# Designing a nanobody against an OsmC family peroxiredoxin

The target is an OsmC family peroxiredoxin from Massilia horti.

Target sequence: MEISAHVLNGSSEHEVRLSTAGTEQHLAVSAKAAGRGSAVNGGEFLMAALATCYCNDLYREAARLGIAINGCEVIATAQFNGVGLAAESVVYSAKVDSSAAPEQIELLLAETDRMAEVHNTLRAGCPVQRVAWHESAA

The binding site is mostly helical and mixes hydrophobic side chains with charged ones. The binder is a 116-residue nanobody, numbered sequentially rather than by an antibody scheme.

Starting sequence: QVQLQESGGGLVQAGGSLRLSCAASGNIDDITIYGWYRQAPGKEREFVAGIHDEVTASADSVKGRFTISRDNAKNTVYLQMNSLKPEDTAVYYCAAAGRGASFQYWGQGTQVTVSS

The predicted pose of the binder on its target:
Amino acid sequence: MEISAHVLNGSSEHEVRLSTAGTEQHLAVSAKAAGRGSAVNGGEFLMAALATCYCNDLYREAARLGIAINGCEVIATAQFNGVGLAAESVVYSAKVDSSAAPEQIELLLAETDRMAEVHNTLRAGCPVQRVAWHESAA
Amino acid sequence: QVQLQESGGGLVQAGGSLRLSCAASGNIDDITIYGWYRQAPGKEREFVAGIHDEVTASADSVKGRFTISRDNAKNTVYLQMNSLKPEDTAVYYCAAAGRGASFQYWGQGTQVTVSS
């Protein structure tokens, strides 16, 4: 399953399109008020990716473990200390709205952490490679 | 450093029972969560059952048939497997984590084979 993002920034507009297996959606993101580029920066998008992945995965794993949940809140944080430098600390935490025993929720949180695809991508140190632009994007 | 050692696997007929053991040793004072996982040939490793203190959860596919339990005096976690089916055939792994931590400790696995 291919997942992609397409960012277009021009003199008068900023557009973010997201795609999963060919199904597109737009993400409402403004251009910067001053200067060029996006109002939401790459570090913010990275934290949003972690928080979103974990939130969605909680519902998937809760179903697999037979644990009923009514909602969740996920916070992801990283420290970026300089231009061109990687994040030094990436941490996250989650709160689950459920009537299940707190210990069952801890089991769910631990299994969901193991299954979290974005977290596991960062943990593995997945290579990132620049390639030539391809004009016939599908 | 935590070491986990599984035992109790083997060959059993459908409808039969087995009890797996997982002995924990090393720096286990901070370990609060234990789990059993399994991996069948050609499949991904999947959650079977977990225990946090004395509270348990299990996958729907084994609910009512498998029971996880813990003997704190022996630092051992058990998986009682009843009413075994051929689809339960897999390598079973013990796993452990501290509160709020990732699962980072895994045993080497023990083979369970259920014949029809």
């Amino acid at each position: 399953m291919e997942i992609s993002a397409h960012v277009l920034n021009g003199s008068s507009e900023h557009e973010v399109r997201l795609s999963t297996a060919g199904t597109e959606q737009h993400l409402a993101v403004s251009a910067k008020a001053a200067g060029r580029g996006s109002a939401v920066n790459g570090g913010e998008f990275l934290m949003a990716a972690l928080a979103t992945c974990y939130c969605n995965d909680l519902y998937r794993e809760a179903a697999r473990l037979g644990i009923a949940i009514n909602g969740c809140e996920v916070i992801a944080t990283a420290q970026f200390n300089g231009v061109g430098l990687a994040a030094e600390s990436v941490v996250y935490s989650a709160k689950v709205d459920s009537s299940a025993a707190p210990e069952q929720i801890e089991l769910l949180l631990a299994e969901t952490d193991r299954m979290a695809e974005v977290h596991n991508t960062l943990r593995a140190g997945c290579p990132v490679q620049r390639v030539a632009w391809h004009e016939s994007a599908a | 450093q935590v070491q986990l050692q599984e035992s109790g696997g083997g060959l059993v007929q459908a409808g039969g029972s087995l009890r797996l053991s997982c002995a924990a040793s090393g720096n286990i004072d901070d370990i609060t969560i234990y789990g059993w996982y399994r991996q069948a040939p050609g499949k991904e490793r999947e959650f079977v059952a977990g225990i946090h203190d004395e509270v348990t959860a299990s996958a729907d596919s084994v609910k009512g048939r498998f029971t996880i339990s813990r003997d704190n005096a022996k630092n051992t976690v058990y998986l009682q497997m009843n009413s075994l089916k051929p689809e339960d055939t897999a390598v079973y792994y013990c796993a452990a984590a501290g509160r709020g931590a990732s699962f980072q400790y895994w045993g080497q696995g023990t083979q369970v084979t259920v014949s029809s």

All structures and binding outcomes here come from computational prediction, not from measurement.

At the start, the binder's framework residues Y37, F47 and W106 collectively cover target L65, E111 and R114. CDR2 lies against target E103, Q104, E106 and L107, CDR1 touches target E106, and CDR3 reaches target A110 and D113.

## 1. H52F/S58Y

Problem: Suppose we introduce H52F/S58Y in CDR2. What happens to binding?

Solution: Predicted binding falls sharply. Binder H52 originally rests against target E103, E106 and L107, while S58 grazes target L65. The variant cannot be placed reliably, so its contacts are unknown. The larger aromatic rings may fit poorly.

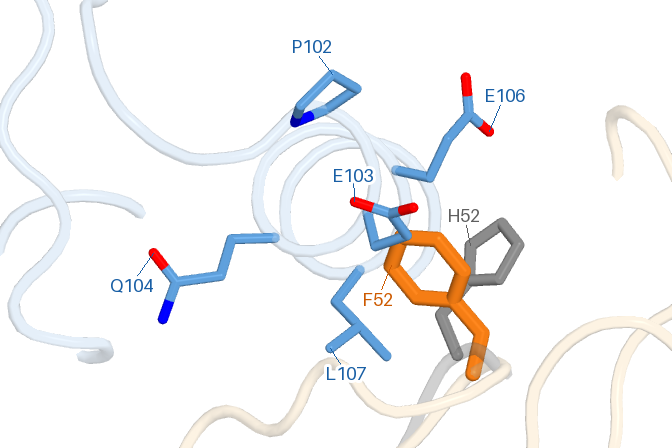
H52F is overlaid on the earlier pose near target E103, E106 and L107, with the old side chain gray, the new one orange and target residues blue. These views use one predicted model apiece and draw its polar contacts as dashes; some don't hold up in repeat predictions, and the text doesn't count them.

## 2. I51V/V55T

Problem: Should we expect I51V/V55T to boost binding?

Solution: No, expect a steep decline. In the starting CDR2, I51 skims target L107 and V55 leans on target E103. The variant has no dependable pose. Shortening one hydrophobic side chain and making another polar may undermine the loop's packing.

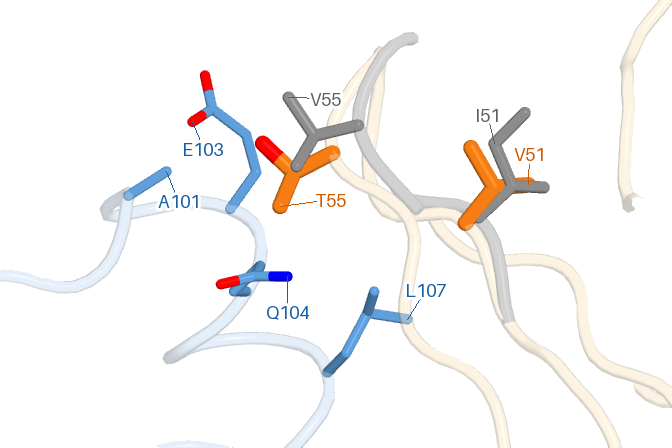
I51V/V55T is overlaid on the earlier pose beside target E103, Q104 and L107.

## 3. S58Y/S102G

Problem: Does S58Y/S102G damage binding?

Solution: It does; predicted binding suffers badly, and no clear pose emerges. Glycine removes the hydroxyl of CDR3's S102, a residue that hydrogen-bonds to target D113. Tyrosine again adds bulk near target L65, so either mutation could be responsible.

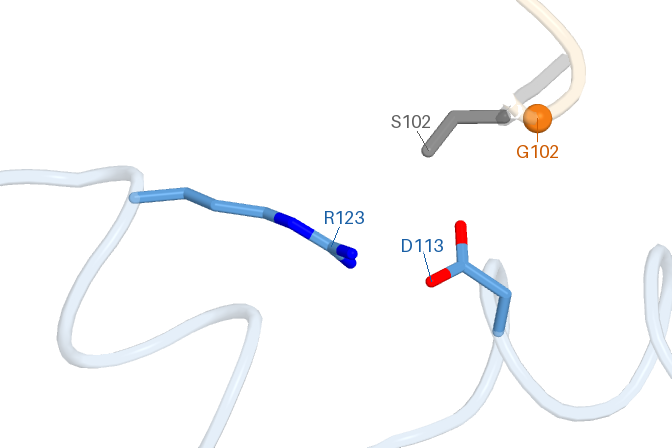
S102G is overlaid on the earlier pose with target D113 and R123.

## 4. G50T/R99H

Problem: What would you expect G50T/R99H to do to binding strength?

Solution: It is predicted to weaken it greatly. G50 in CDR2 only brushes target L107, as R99 in CDR3 does target E106. The new placement is uncertain, but threonine may crowd a tight spot, and histidine gives up most of the positive charge near a glutamate.

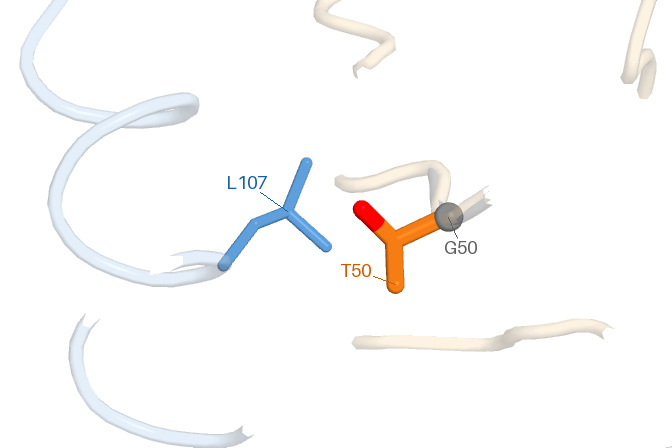
G50T is overlaid on the earlier pose next to target L107.

## 5. A57Y/S102Y

Problem: What happens to binding if we introduce A57Y/S102Y?

Solution: Modelled binding drops steeply, so the starting sequence remains the best design so far. Binder A57 lightly touches target I67, Q104 and L107, and S102 bonds to target D113. With no trustworthy pose, we can only infer that tyrosine is too bulky at one or both positions.

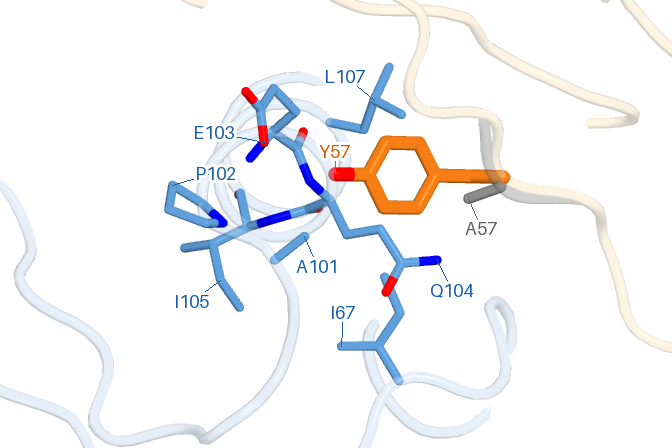
A57Y is overlaid on the earlier pose among target I67, Q104 and L107.

## 6. H52L/A57L

Problem: Should we expect a boost from H52L/A57L?

Solution: Yes, a large boost is predicted. Binder L52 keeps histidine's contacts with target E103, E106 and L107. Where alanine hardly reached the surface, L57 nestles against target L65, I67 and L107.

Leucine plausibly suits this aliphatic patch by shielding it from water without a rigid ring, although neither mutation is tested alone. Both carry forward into the best design so far.

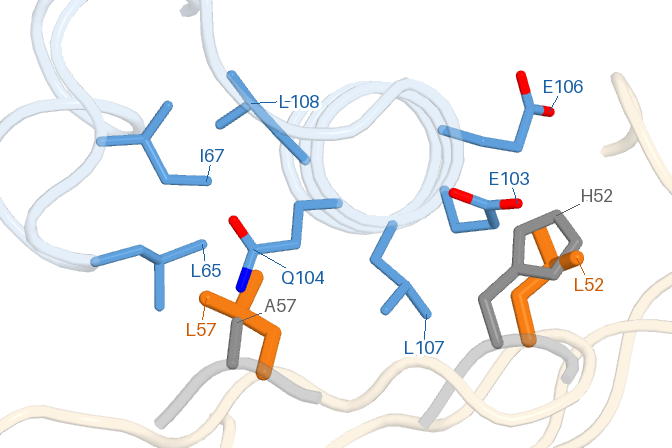
H52L/A57L appears with target L65, I67, E103, E106 and L107.

## 7. G50D/G100S

Problem: Does G50D/G100S harm binding?

Solution: It does; computed binding suffers heavily. In the best design so far, G50 sits by target L107 and the backbone of CDR3's G100 hydrogen-bonds to target E106. The variant finds no convincing placement. A charge beside leucine may be costly, and serine may restrict a backbone shape that glycine allows.

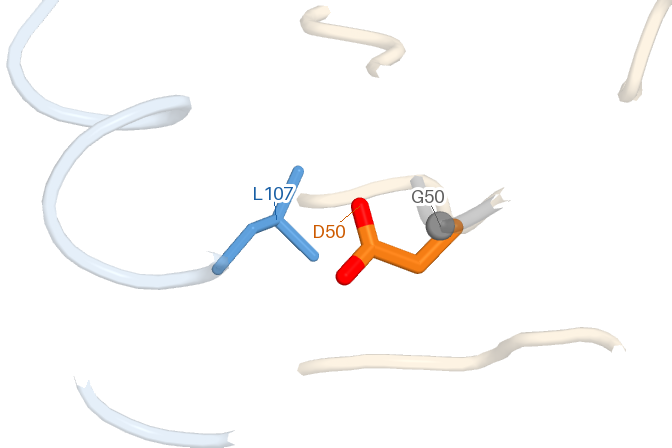
G50D is overlaid on the earlier pose beside target L107.

## 8. L52G/F103W

Problem: What, if anything, should L52G/F103W do to binding strength?

Solution: Expect it to weaken greatly. Binder L52 covered target E103, E106 and L107, whereas glycine merely grazes E103. The pose shifts: CDR3's W103 keeps phenylalanine's contact with target A110, and both it and binder I33 now meet target L107. These gains may not repay the lost CDR2 packing.

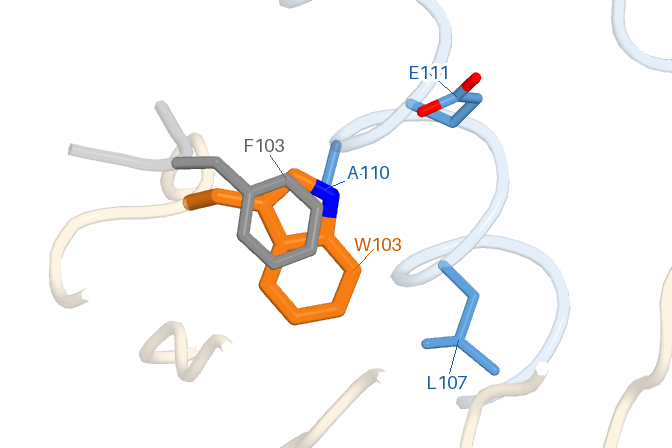
F103W appears with target L107, A110 and E111.

## 9. G50L/S58I

Problem: Suppose we make G50L/S58I. How does binding respond?

Solution: Predicted binding decreases. The nanobody sits differently, with L50 pressing on target E103 and L107, where glycine only skimmed L107. Binder I58 loses serine's faint contact with target L65. As with threonine and aspartate, the original arrangement may lack room for a side chain at position 50.

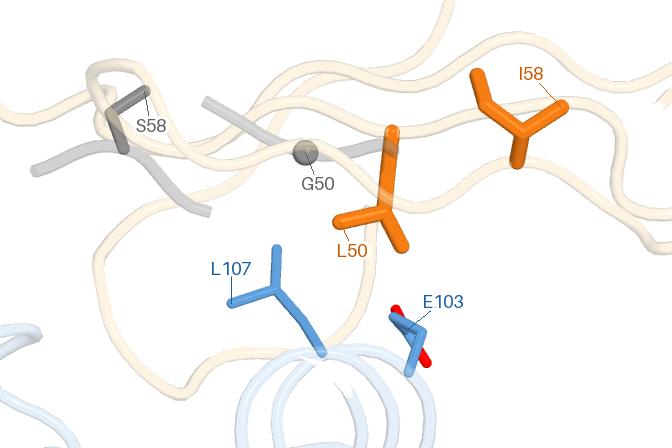
G50L/S58I appears with target E103 and L107.

## 10. S102K/F103W

Problem: Is S102K/F103W likely to boost binding?

Solution: No, expect a decline. In a changed pose, binder K102 loses serine's hydrogen bond to target D113 and just brushes target Q104. Binder W103 leaves target A110 to hydrogen-bond with target E103 and lie against Q104. Lysine might seem a natural partner for aspartate, but no such salt bridge appears.

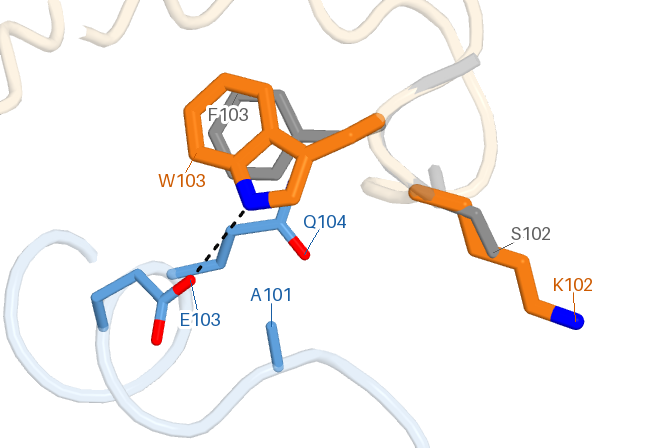
S102K/F103W appears near target E103 and Q104, with the old binder overlaid on the new pose.

## 11. T32A/F103W

Problem: Does T32A/F103W damage binding?

Solution: It doesn't; predicted binding improves. Binder W103 retains target A110 and adds target R114, although binder L52 loses its packing against target L107. Position 32 in CDR1 makes no lasting contact before or after.

Tryptophan's broad ring may pack well along arginine, a benefit its earlier partner mutations perhaps prevented. An indirect contribution from T32A remains possible. Both mutations join H52L/A57L in the best design so far.

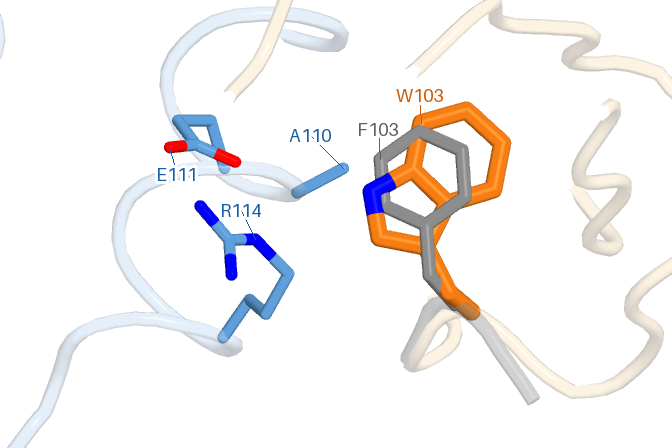
F103W appears with target A110, E111 and R114.

## 12. I33Y/L57V

Problem: What would you expect from I33Y/L57V?

Solution: Much weaker binding is predicted. The pose changes, and CDR1's position 33 trades target E106 for E103, Q104 and L107. Binder V57 keeps target L107 but loses L65 and I67. Valine may be too short to span that patch, or tyrosine may push the binder away from it.

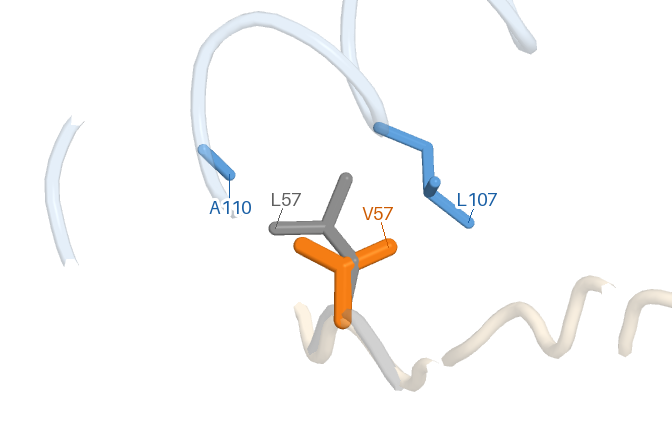
L57V appears near target L107 and A110, with the old binder overlaid on the new pose.

## 13. I33L/A101F

Problem: If we introduce I33L/A101F, what happens to binding?

Solution: Modelled binding decreases sharply. Binder I33 rested on target E106, which binder A101 also grazed. In a new pose, L33 meets target Q104, while F101 contacts target I67 and Q104 and forms a backbone hydrogen bond to the latter. These contacts alone do not explain the loss.

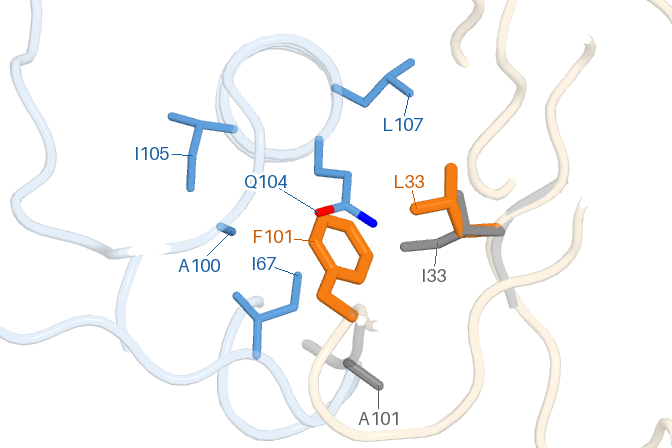
I33L/A101F appears near target I67, Q104 and L107, with the old binder overlaid on the new pose.

## 14. S58E/S102D

Problem: Should we expect S58E/S102D to strengthen binding?

Solution: No, expect a large decline. Binder E58 loses the light touch on target L65, and D102 gives up the bond to target D113, only skimming target A101 and P102. Binder W103 also leaves target R114. Repulsion between the two aspartates is a plausible contributor.

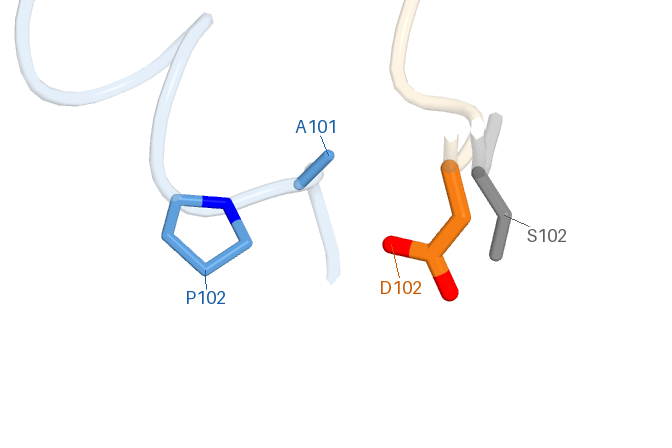
S102D appears near target A101 and P102, with the old binder overlaid on the new pose.

## 15. G100S/W103R

Problem: Does G100S/W103R hurt binding?

Solution: It does; predicted binding suffers severely. Neither new residue holds a steady contact, so the backbone bond to target E106 and the packing against target A110 and R114 disappear. Hydrogen bonds from binder R45 to target R114 and from binder S102 to target D113 also go, though L52 regains target L107. The new arginine may be repelled by R114, or serine may distort CDR3.

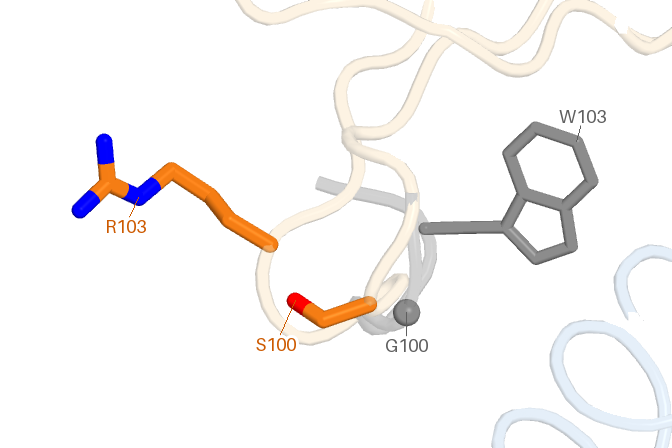
G100S/W103R appears with the old binder overlaid on the new pose and no target residue close enough to draw.

## What the target wants

The best design overall carries T32A/H52L/A57L/F103W. It is predicted to bind far better than the start, with a confidently modelled interface.

Final sequence: QVQLQESGGGLVQAGGSLRLSCAASGNIDDIAIYGWYRQAPGKEREFVAGILDEVTLSADSVKGRFTISRDNAKNTVYLQMNSLKPEDTAVYYCAAAGRGASWQYWGQGTQVTVSS

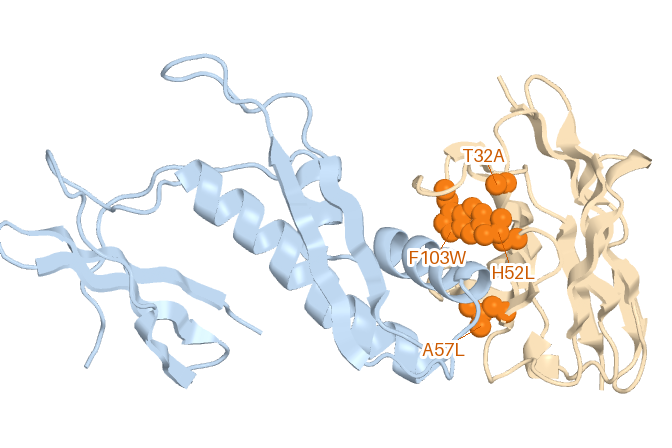
The final complex shows the target in pale blue, the binder in pale orange and the side chains changed from the start as orange spheres.

The predictions favor leucines in CDR2, with L57 spanning target L65, I67 and L107, and L52 lying along target E103 and E106. In CDR3 they favor tryptophan at 103 against target A110 and R114, a small hydrogen-bonding serine at 102 facing target D113, and glycine at 100 with its backbone bond to target E106. Binder I33 and R99 also rest on that glutamate, while framework Y37, R45, F47 and W106 together hold target L65, E111 and R114.

The predictions disfavor variants that add a side chain at binder position 50, shrink either CDR2 leucine, replace I33, S58 or S102, or put a charge at 103. Because every variant pairs two mutations, these preferences for single positions remain inferences.